# Side-chain swaps in a minibinder against an AraC effector-binding domain

The target is an AraC effector-binding domain-containing protein from Pseudoalteromonas.

Target sequence: MEVKTFAPRQVVGISTRTNNHYEQTEGEGHIIQLWQTFNQRYTPLLNQGATLYGIYSHYESDHHGDFKATVATDAAELIAHADKDQALQPQQLNAGRYLSFAAQGEMPQTVIRLWELVWRYFEQTDCPYQRAYLQDIEIYHHSDEVEIAISIL

Starting binder: SSSSDDQEDRRLLWSAIFLASALARARQYFRGNPTPEERARLERILRKAQDLMAEYKRRVEARR

Folding the sequences together gives this model.
């Protein structure tokens, strides 16, 4: 766990608007469908070393309101494809202050445990950091490595 | 071909990872009281992720 200041980064991806109540109560939800669409349409175009991002942003308020979910990459091969596919839109990873949690290991267990760690950290009484609800980022540099960066005040 | 097998392996792997991420995020918002329907949904997603990962591992092991 580490406080990081990220520089801005350009990515391309697809997005949907949702909320956590819908994601908890409706079928497979919009976030799962977004990843399925990305995986069907765009993952085959990527080289093995491409970085994938899950981005949660444009929060209406806190985790109870609406937000934007985005699946994206900065891989050159998908950026080059974007002028042929109007669904792929430019997005920005925002510069800012983040609390970063990282893990490497066998999937899917590693990403499950990492989210549980993030969840428990912010639920603790007298947590030293407050979530800013600006932009939160899942970063997959490799298929056995995940970083979760939570925007903080 | 090898390239086609590599693409299918990646699709299986990333499908498992994406479902597991969605599951883990959903659990973040169930503060200890999911309904039976909500619990069944999360269990279904977990089983899908586990099945996809198992298929990925079988394919990789078969090729070395």

Nothing here is measured in a lab; structures and outcomes alike are computed predictions.

1. The first variant puts aspartate in place of Ala24 and glycine in place of Arg41 in the binder. Predicted affinity falls sharply. In the starting design, Ala24 rests against target Ile112 and Trp115, while Arg41 hydrogen-bonds to the target backbone at Glu23 and Gly27. The variant cannot be placed reliably, but a charge against that hydrophobic patch and the loss of arginine's bonds are both plausible costs.

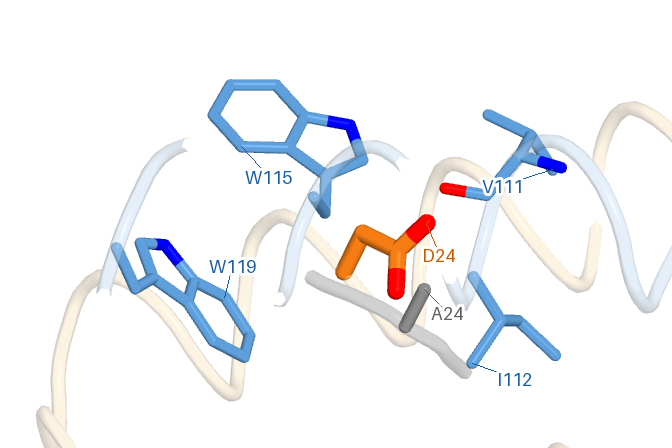
Aspartate (new side chain, orange) in place of Ala24 (old, gray), with target Val111, Ile112, Trp115 and Trp119 in blue. Each close-up shows one of several predicted models, with close polar atoms joined by dashes; the text goes by what most predictions agree on, which may be fewer bonds.

2. With phenylalanine in place of Ser1, lysine in place of Arg27 and arginine in place of Lys57, predicted affinity holds steady. Binder position 1 still makes no lasting contact, and Lys27 preserves the salt bridge to target Glu116. Position 57 trades its bridge to target Glu106 for a hydrogen bond to the target backbone at Met107.

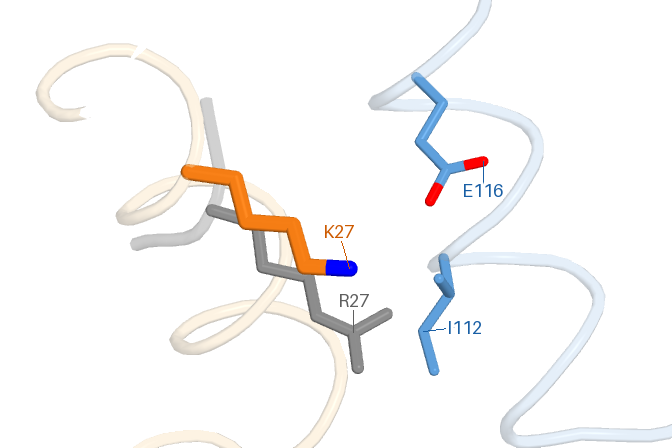
Lysine in place of Arg27, with target Ile112 and Glu116.

3. Next come glutamine in place of Arg11, tryptophan in place of Leu19 and arginine in place of Lys57. Predicted affinity rises, and all three swaps enter the running best. Where Arg11 only grazes target Asn39, Gln11 hydrogen-bonds to it and lies against target Pro44. Trp19 keeps leucine's contact with target Ile32 and extends to Glu28, while Arg57 touches the target only lightly. The added contacts may explain the gain, though no swap is isolated.

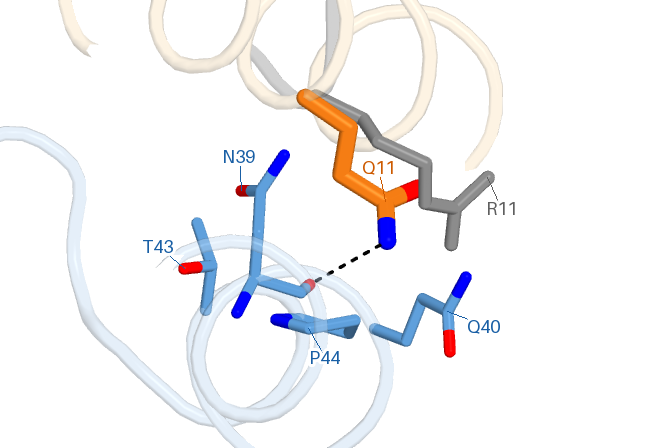
Glutamine in place of Arg11, with target Asn39, Gln40, Thr43 and Pro44.

4. Isoleucine in place of Phe18, histidine in place of Ala24 and asparagine in place of Gln28 leave predicted affinity about level. Ile18 keeps target Trp35 but loses Asn39, and Asn28 keeps target Trp119 but loses the hydrogen bond to Glu123. His24 stays against target Trp115 and adds a hydrogen bond to Trp119, perhaps offsetting those losses.

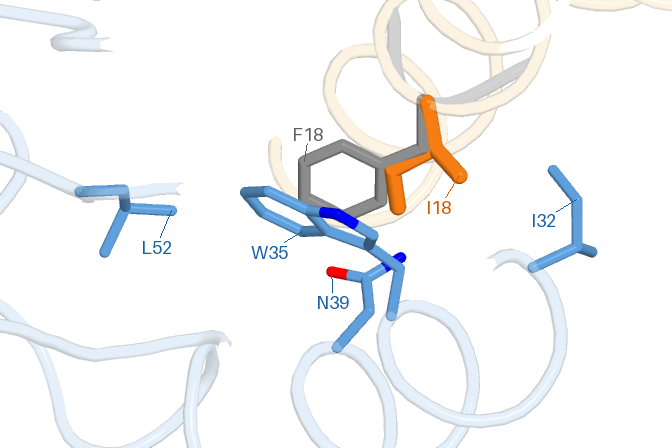
Isoleucine in place of Phe18, with target Ile32, Trp35, Asn39 and Leu52.

5. This variant carries isoleucine in place of Phe18, aspartate in place of Ala24 and serine in place of Arg41. Predicted affinity falls steeply, and no dependable arrangement of the complex emerges. Since Ile18 is tolerated in variant 4, suspicion rests on what this shares with variant 1: an acid facing target Trp115 and the removal of binder Arg41.

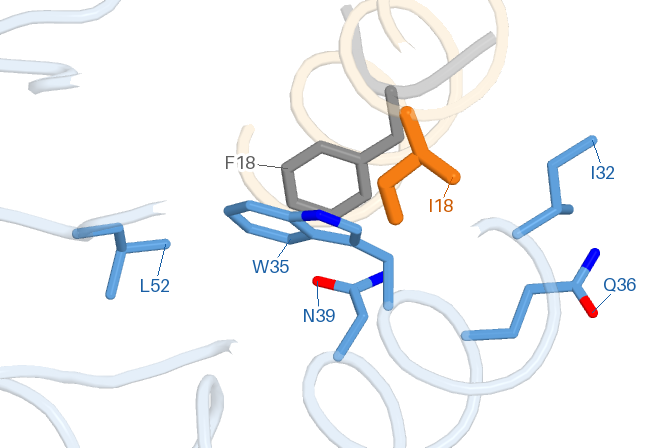
Isoleucine in place of Phe18, with target Trp35, Gln36, Asn39 and Leu52.

6. With leucine in place of Trp19 and histidine in place of Ala22, predicted affinity is essentially unchanged. Leu19 retains target Ile32 and gives up Glu28, while His22 reaches target Glu23 and Ile32 from a previously idle position. Histidine may make up for the missing ring, or tryptophan may contribute little.

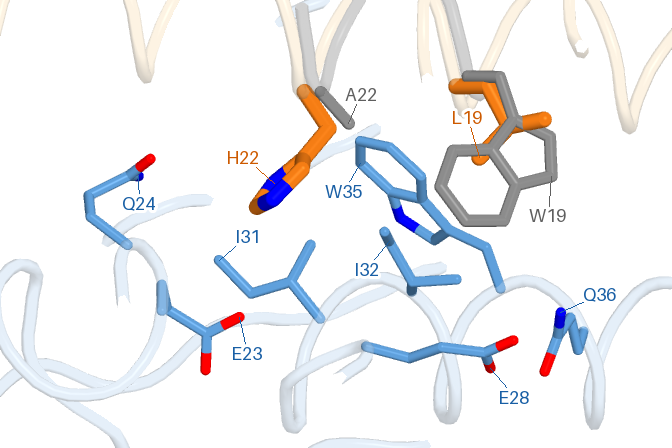
Leucine in place of Trp19 and histidine in place of Ala22, with target Glu23, Glu28 and Ile32.

7. Here the swaps are aspartate in place of Gln7, leucine in place of Ala24 and lysine in place of Arg31. Predicted affinity falls a long way. Asp7 still touches target Pro44 but no longer hydrogen-bonds to its backbone, and Lys31 drops the salt bridge to target Glu123. Leu24 actually adds contact with target Ile112, so the cost may lie in the lost polar links or in how a branched side chain fits there.

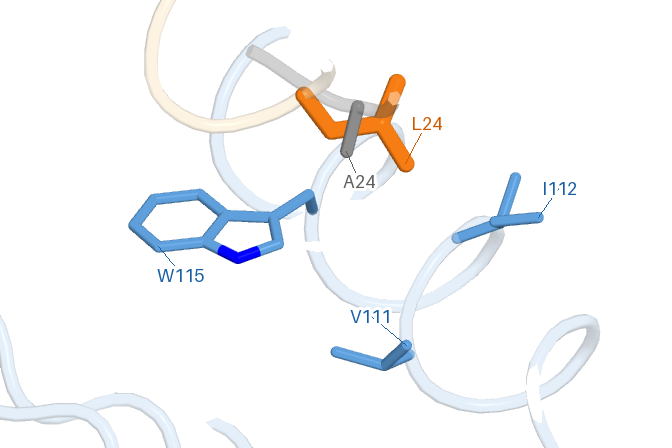
Leucine in place of Ala24, with target Val111, Ile112 and Trp115.

8. With arginine in place of Gln7, leucine in place of Ala20 and phenylalanine in place of Arg25, predicted affinity falls sharply. Phe25 settles among target Tyr56, Phe67, Trp115 and Trp119 but cannot supply arginine's hydrogen bond to Tyr56. Arg7 loses the bond to target Pro44, and Leu20 puts more bulk against target Pro108 and Ile112. Lost hydrogen bonds or crowding could outweigh the extra aromatic packing.

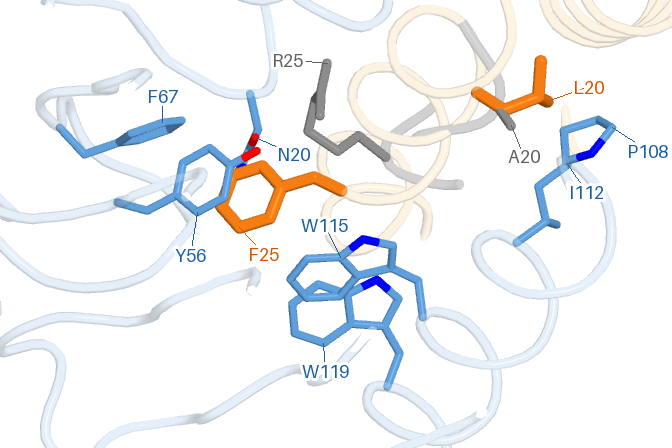
Phenylalanine in place of Arg25 and leucine in place of Ala20, with target Tyr56, Pro108, Ile112 and Trp115.

9. The binder takes tryptophan in place of Gln11, valine in place of Ala24 and lysine in place of Phe30. Predicted affinity falls far below the running best. Trp11 keeps its backbone bond to target Asn39 but loses glutamine's other bond there and its contact with target Pro44. Val24 meets target Ile112 and Trp115, and Lys30 still touches target Gln24. Hydrogen bonds from binder Gln28 and Arg41 to target Glu123 and Gln24 also go, suggesting a shifted fit.

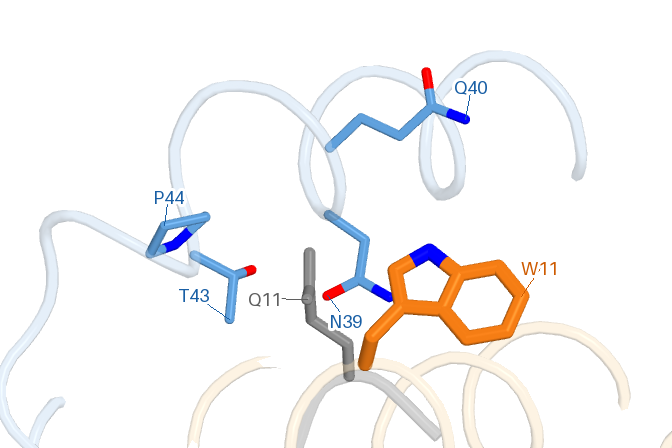
Tryptophan in place of Gln11, with target Asn39, Gln40, Thr43 and Pro44.

10. Histidine in place of Ala22 and glutamine in place of Glu38 leave predicted affinity where it is. His22 touches target Ile32, while binder position 38 makes no steady contact either way. More packing on Ile32, already covered by binder Trp19, apparently adds little.

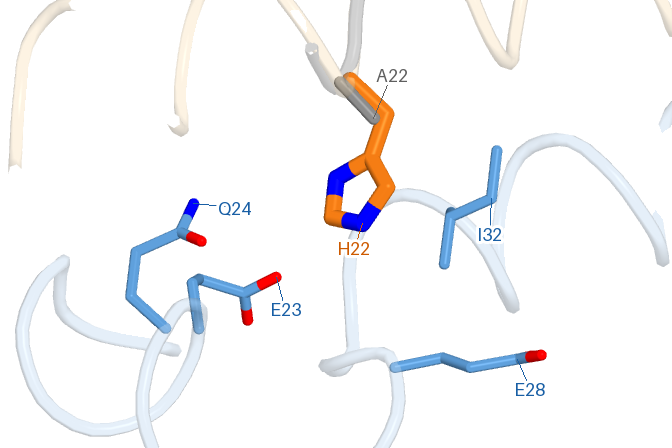
Histidine in place of Ala22, with target Glu23, Gln24, Glu28 and Ile32.

11. With proline in place of Ser3 and glycine in place of Ala20, predicted affinity rises, making this the running best. Neither residue at binder position 3 engages the target. Ala20 sits against target Pro108 and Ile112, whereas Gly20 merely brushes them and Val111. The contacts do not explain the gain. Removing the methyl might let the first helix seat more comfortably, or proline might suit that helix's start.

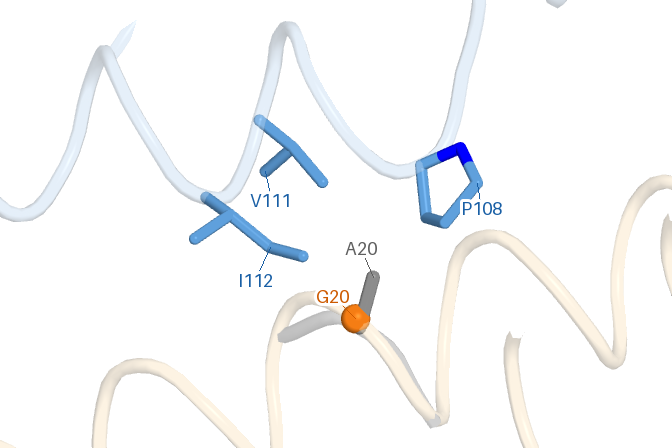
Glycine in place of Ala20, with target Pro108, Val111 and Ile112.

12. This variant combines leucine in place of Trp19, histidine in place of Ala22 and glutamate in place of Gln50. Predicted affinity stays level. His22 takes over the packing on target Ile32 as Leu19 nearly lets go, and Glu50 gains a hydrogen bond to target Gln109. Binder Arg41 loses some of its bonds to the target backbone, so gains and losses may cancel.

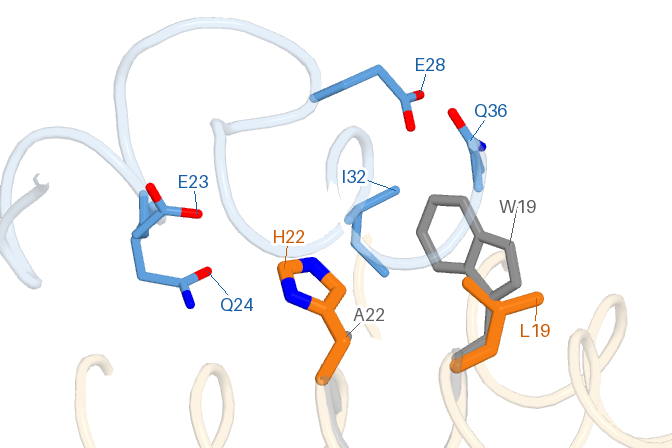
Leucine in place of Trp19 and histidine in place of Ala22, with target Glu28, Ile32 and Gln36.

13. Valine in place of Trp14 and methionine in place of Ile17 make no real difference to predicted affinity. Val14 keeps target Leu52 but exchanges Tyr140 and Ser143 for Trp35 and Asn39. Met17 covers the same target residues as isoleucine: Met107, Tyr140 and Ser143. This patch seems to accept another hydrophobic pairing.

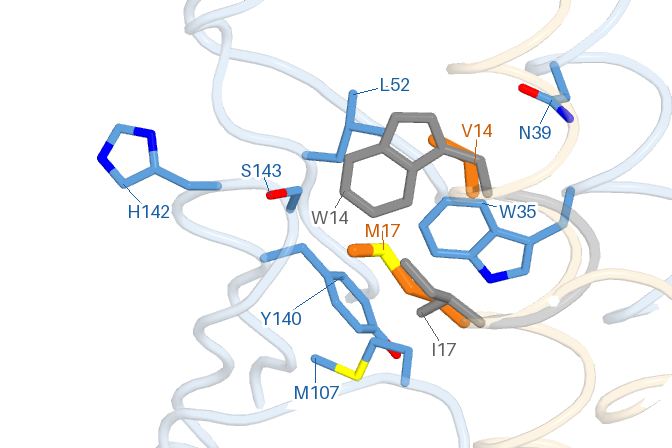
Methionine in place of Ile17 and valine in place of Trp14, with target Trp35, Leu52, Met107 and Tyr140.

14. With phenylalanine in place of Ser1 and glutamate in place of Gln50, predicted affinity is about the same. Phe1 now finds target Asp144, while Glu50, like the glutamine, has no steady partner. The new contact at the binder's presumably mobile terminus brings no evident benefit.

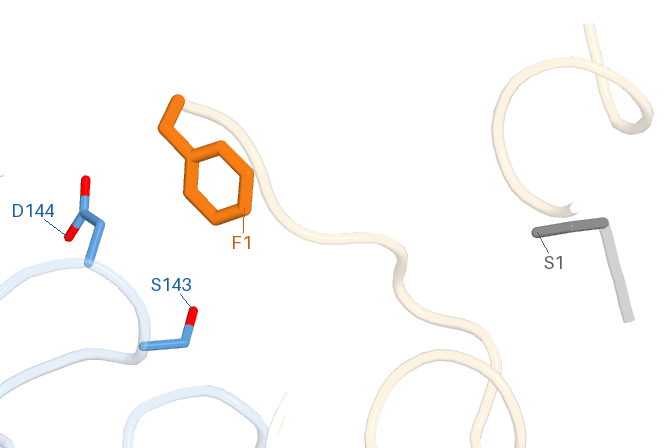
Phenylalanine in place of Ser1, with target Ser143 and Asp144 and the old binder overlaid on the new pose.

15. Phenylalanine in place of Ser1 is paired with methionine in place of Ile17, and predicted affinity falls. Phe1 makes no lasting contact. Met17 loses target Ser143, and nearby binder Trp14 shifts from target Tyr140 and Ser143 to Thr43 and Leu46. As Phe1 is tolerated in variants 2 and 14, methionine is the likelier cause, perhaps fitting less well beside tryptophan than beside valine.

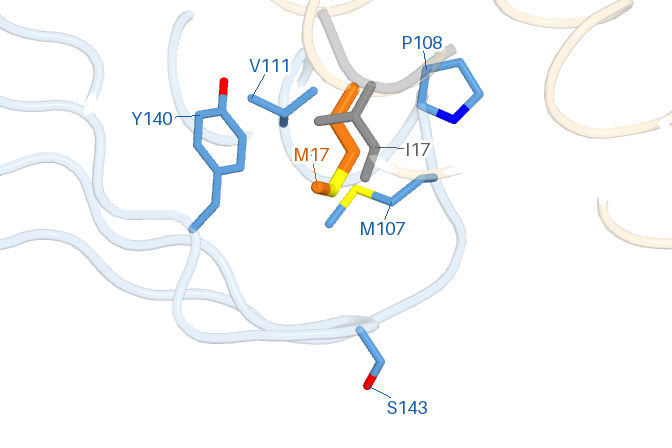
Methionine in place of Ile17, with target Met107, Tyr140 and Ser143.

16. With methionine in place of Ile17 and asparagine in place of Arg31, predicted affinity falls. Met17 keeps isoleucine's partners, although binder Trp14 again parts from target Ser143. The short, neutral Asn31 gives up the salt bridge to target Glu123. Either swap could contribute.

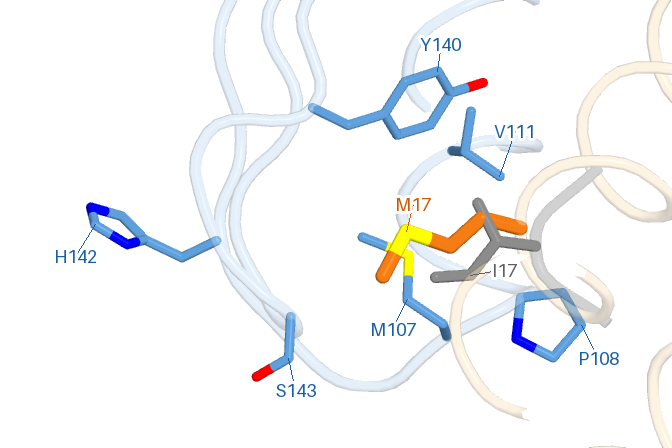
Methionine in place of Ile17, with target Met107, Tyr140, His142 and Ser143.

17. The swaps here are lysine in place of Trp19, histidine in place of Ala26 and threonine in place of Arg41. Predicted affinity falls steeply. Lys19 forms a salt bridge with target Glu28 but leaves Ile32, and His26 bonds to the target backbone at Glu23. Thr41 only skims target Glu26, forfeiting arginine's hydrogen bonds to target Glu23, Gln24 and Gly27. That loss is a likely cause, in keeping with variants 1 and 5.

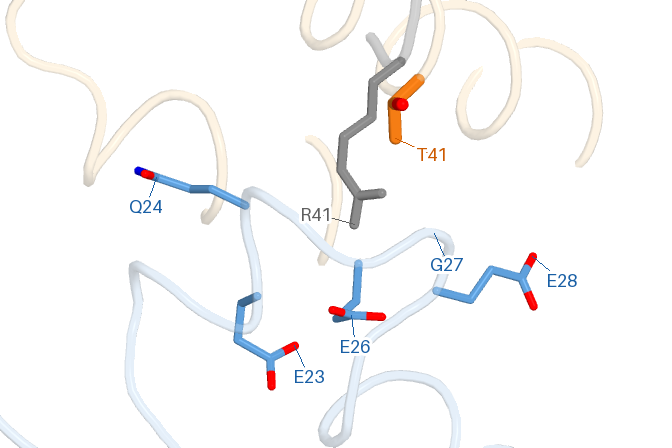
Threonine in place of Arg41, with target Glu23, Gln24, Glu26 and Gly27.

The best design overall is variant 11, with predicted affinity far above the start. It carries Gln11, Trp19 and Arg57 from variant 3, plus Pro3 and Gly20.

Final binder: SSPSDDQEDRQLLWSAIFWGSALARARQYFRGNPTPEERARLERILRKAQDLMAEYRRRVEARR

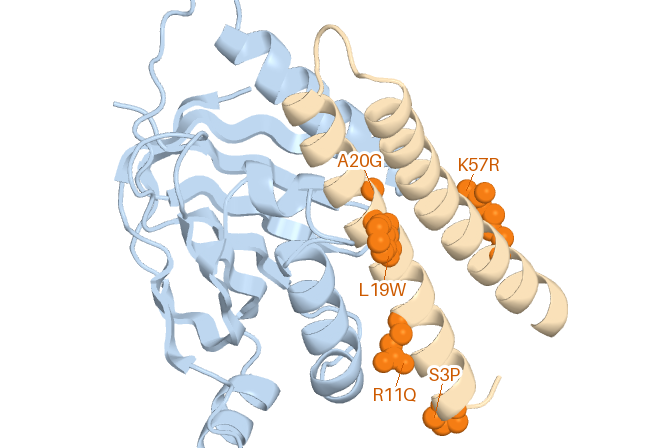
The final complex, with the target pale blue, the binder pale orange and side chains that differ from the start as orange spheres.

The predictions favor a first helix with a hydrophobic face: binder Trp14 and Ile17 against target Leu52, Met107 and Tyr140, Phe18 against target Trp35, and Trp19 against target Ile32. Smaller hydrophobic residues at 14, 18 and 19 are tolerated in the combinations tried, while methionine at 17 breaks even only alongside Val14. Glycine is favored at binder position 20, opposite target Pro108 and Ile112. At 24, facing target Trp115, alanine or histidine is accommodated, whereas aspartate, leucine and valine appear only in variants with large predicted losses.

Around that face, the predictions favor polar side chains with reach: binder Gln11 at target Asn39, Arg25 at target Tyr56, Arg31 at target Glu123 and, from the second helix, Arg41 at target Glu23, Gln24 and Gly27. Every variant that replaces one of these, or binder Gln7 beside target Pro44, loses predicted affinity, though always with other swaps present. Either lysine or arginine serves at binder positions 27 and 57, near target Glu116 and Glu106. What the predictions most consistently discourage is giving up these polar anchors, even when new packing appears elsewhere.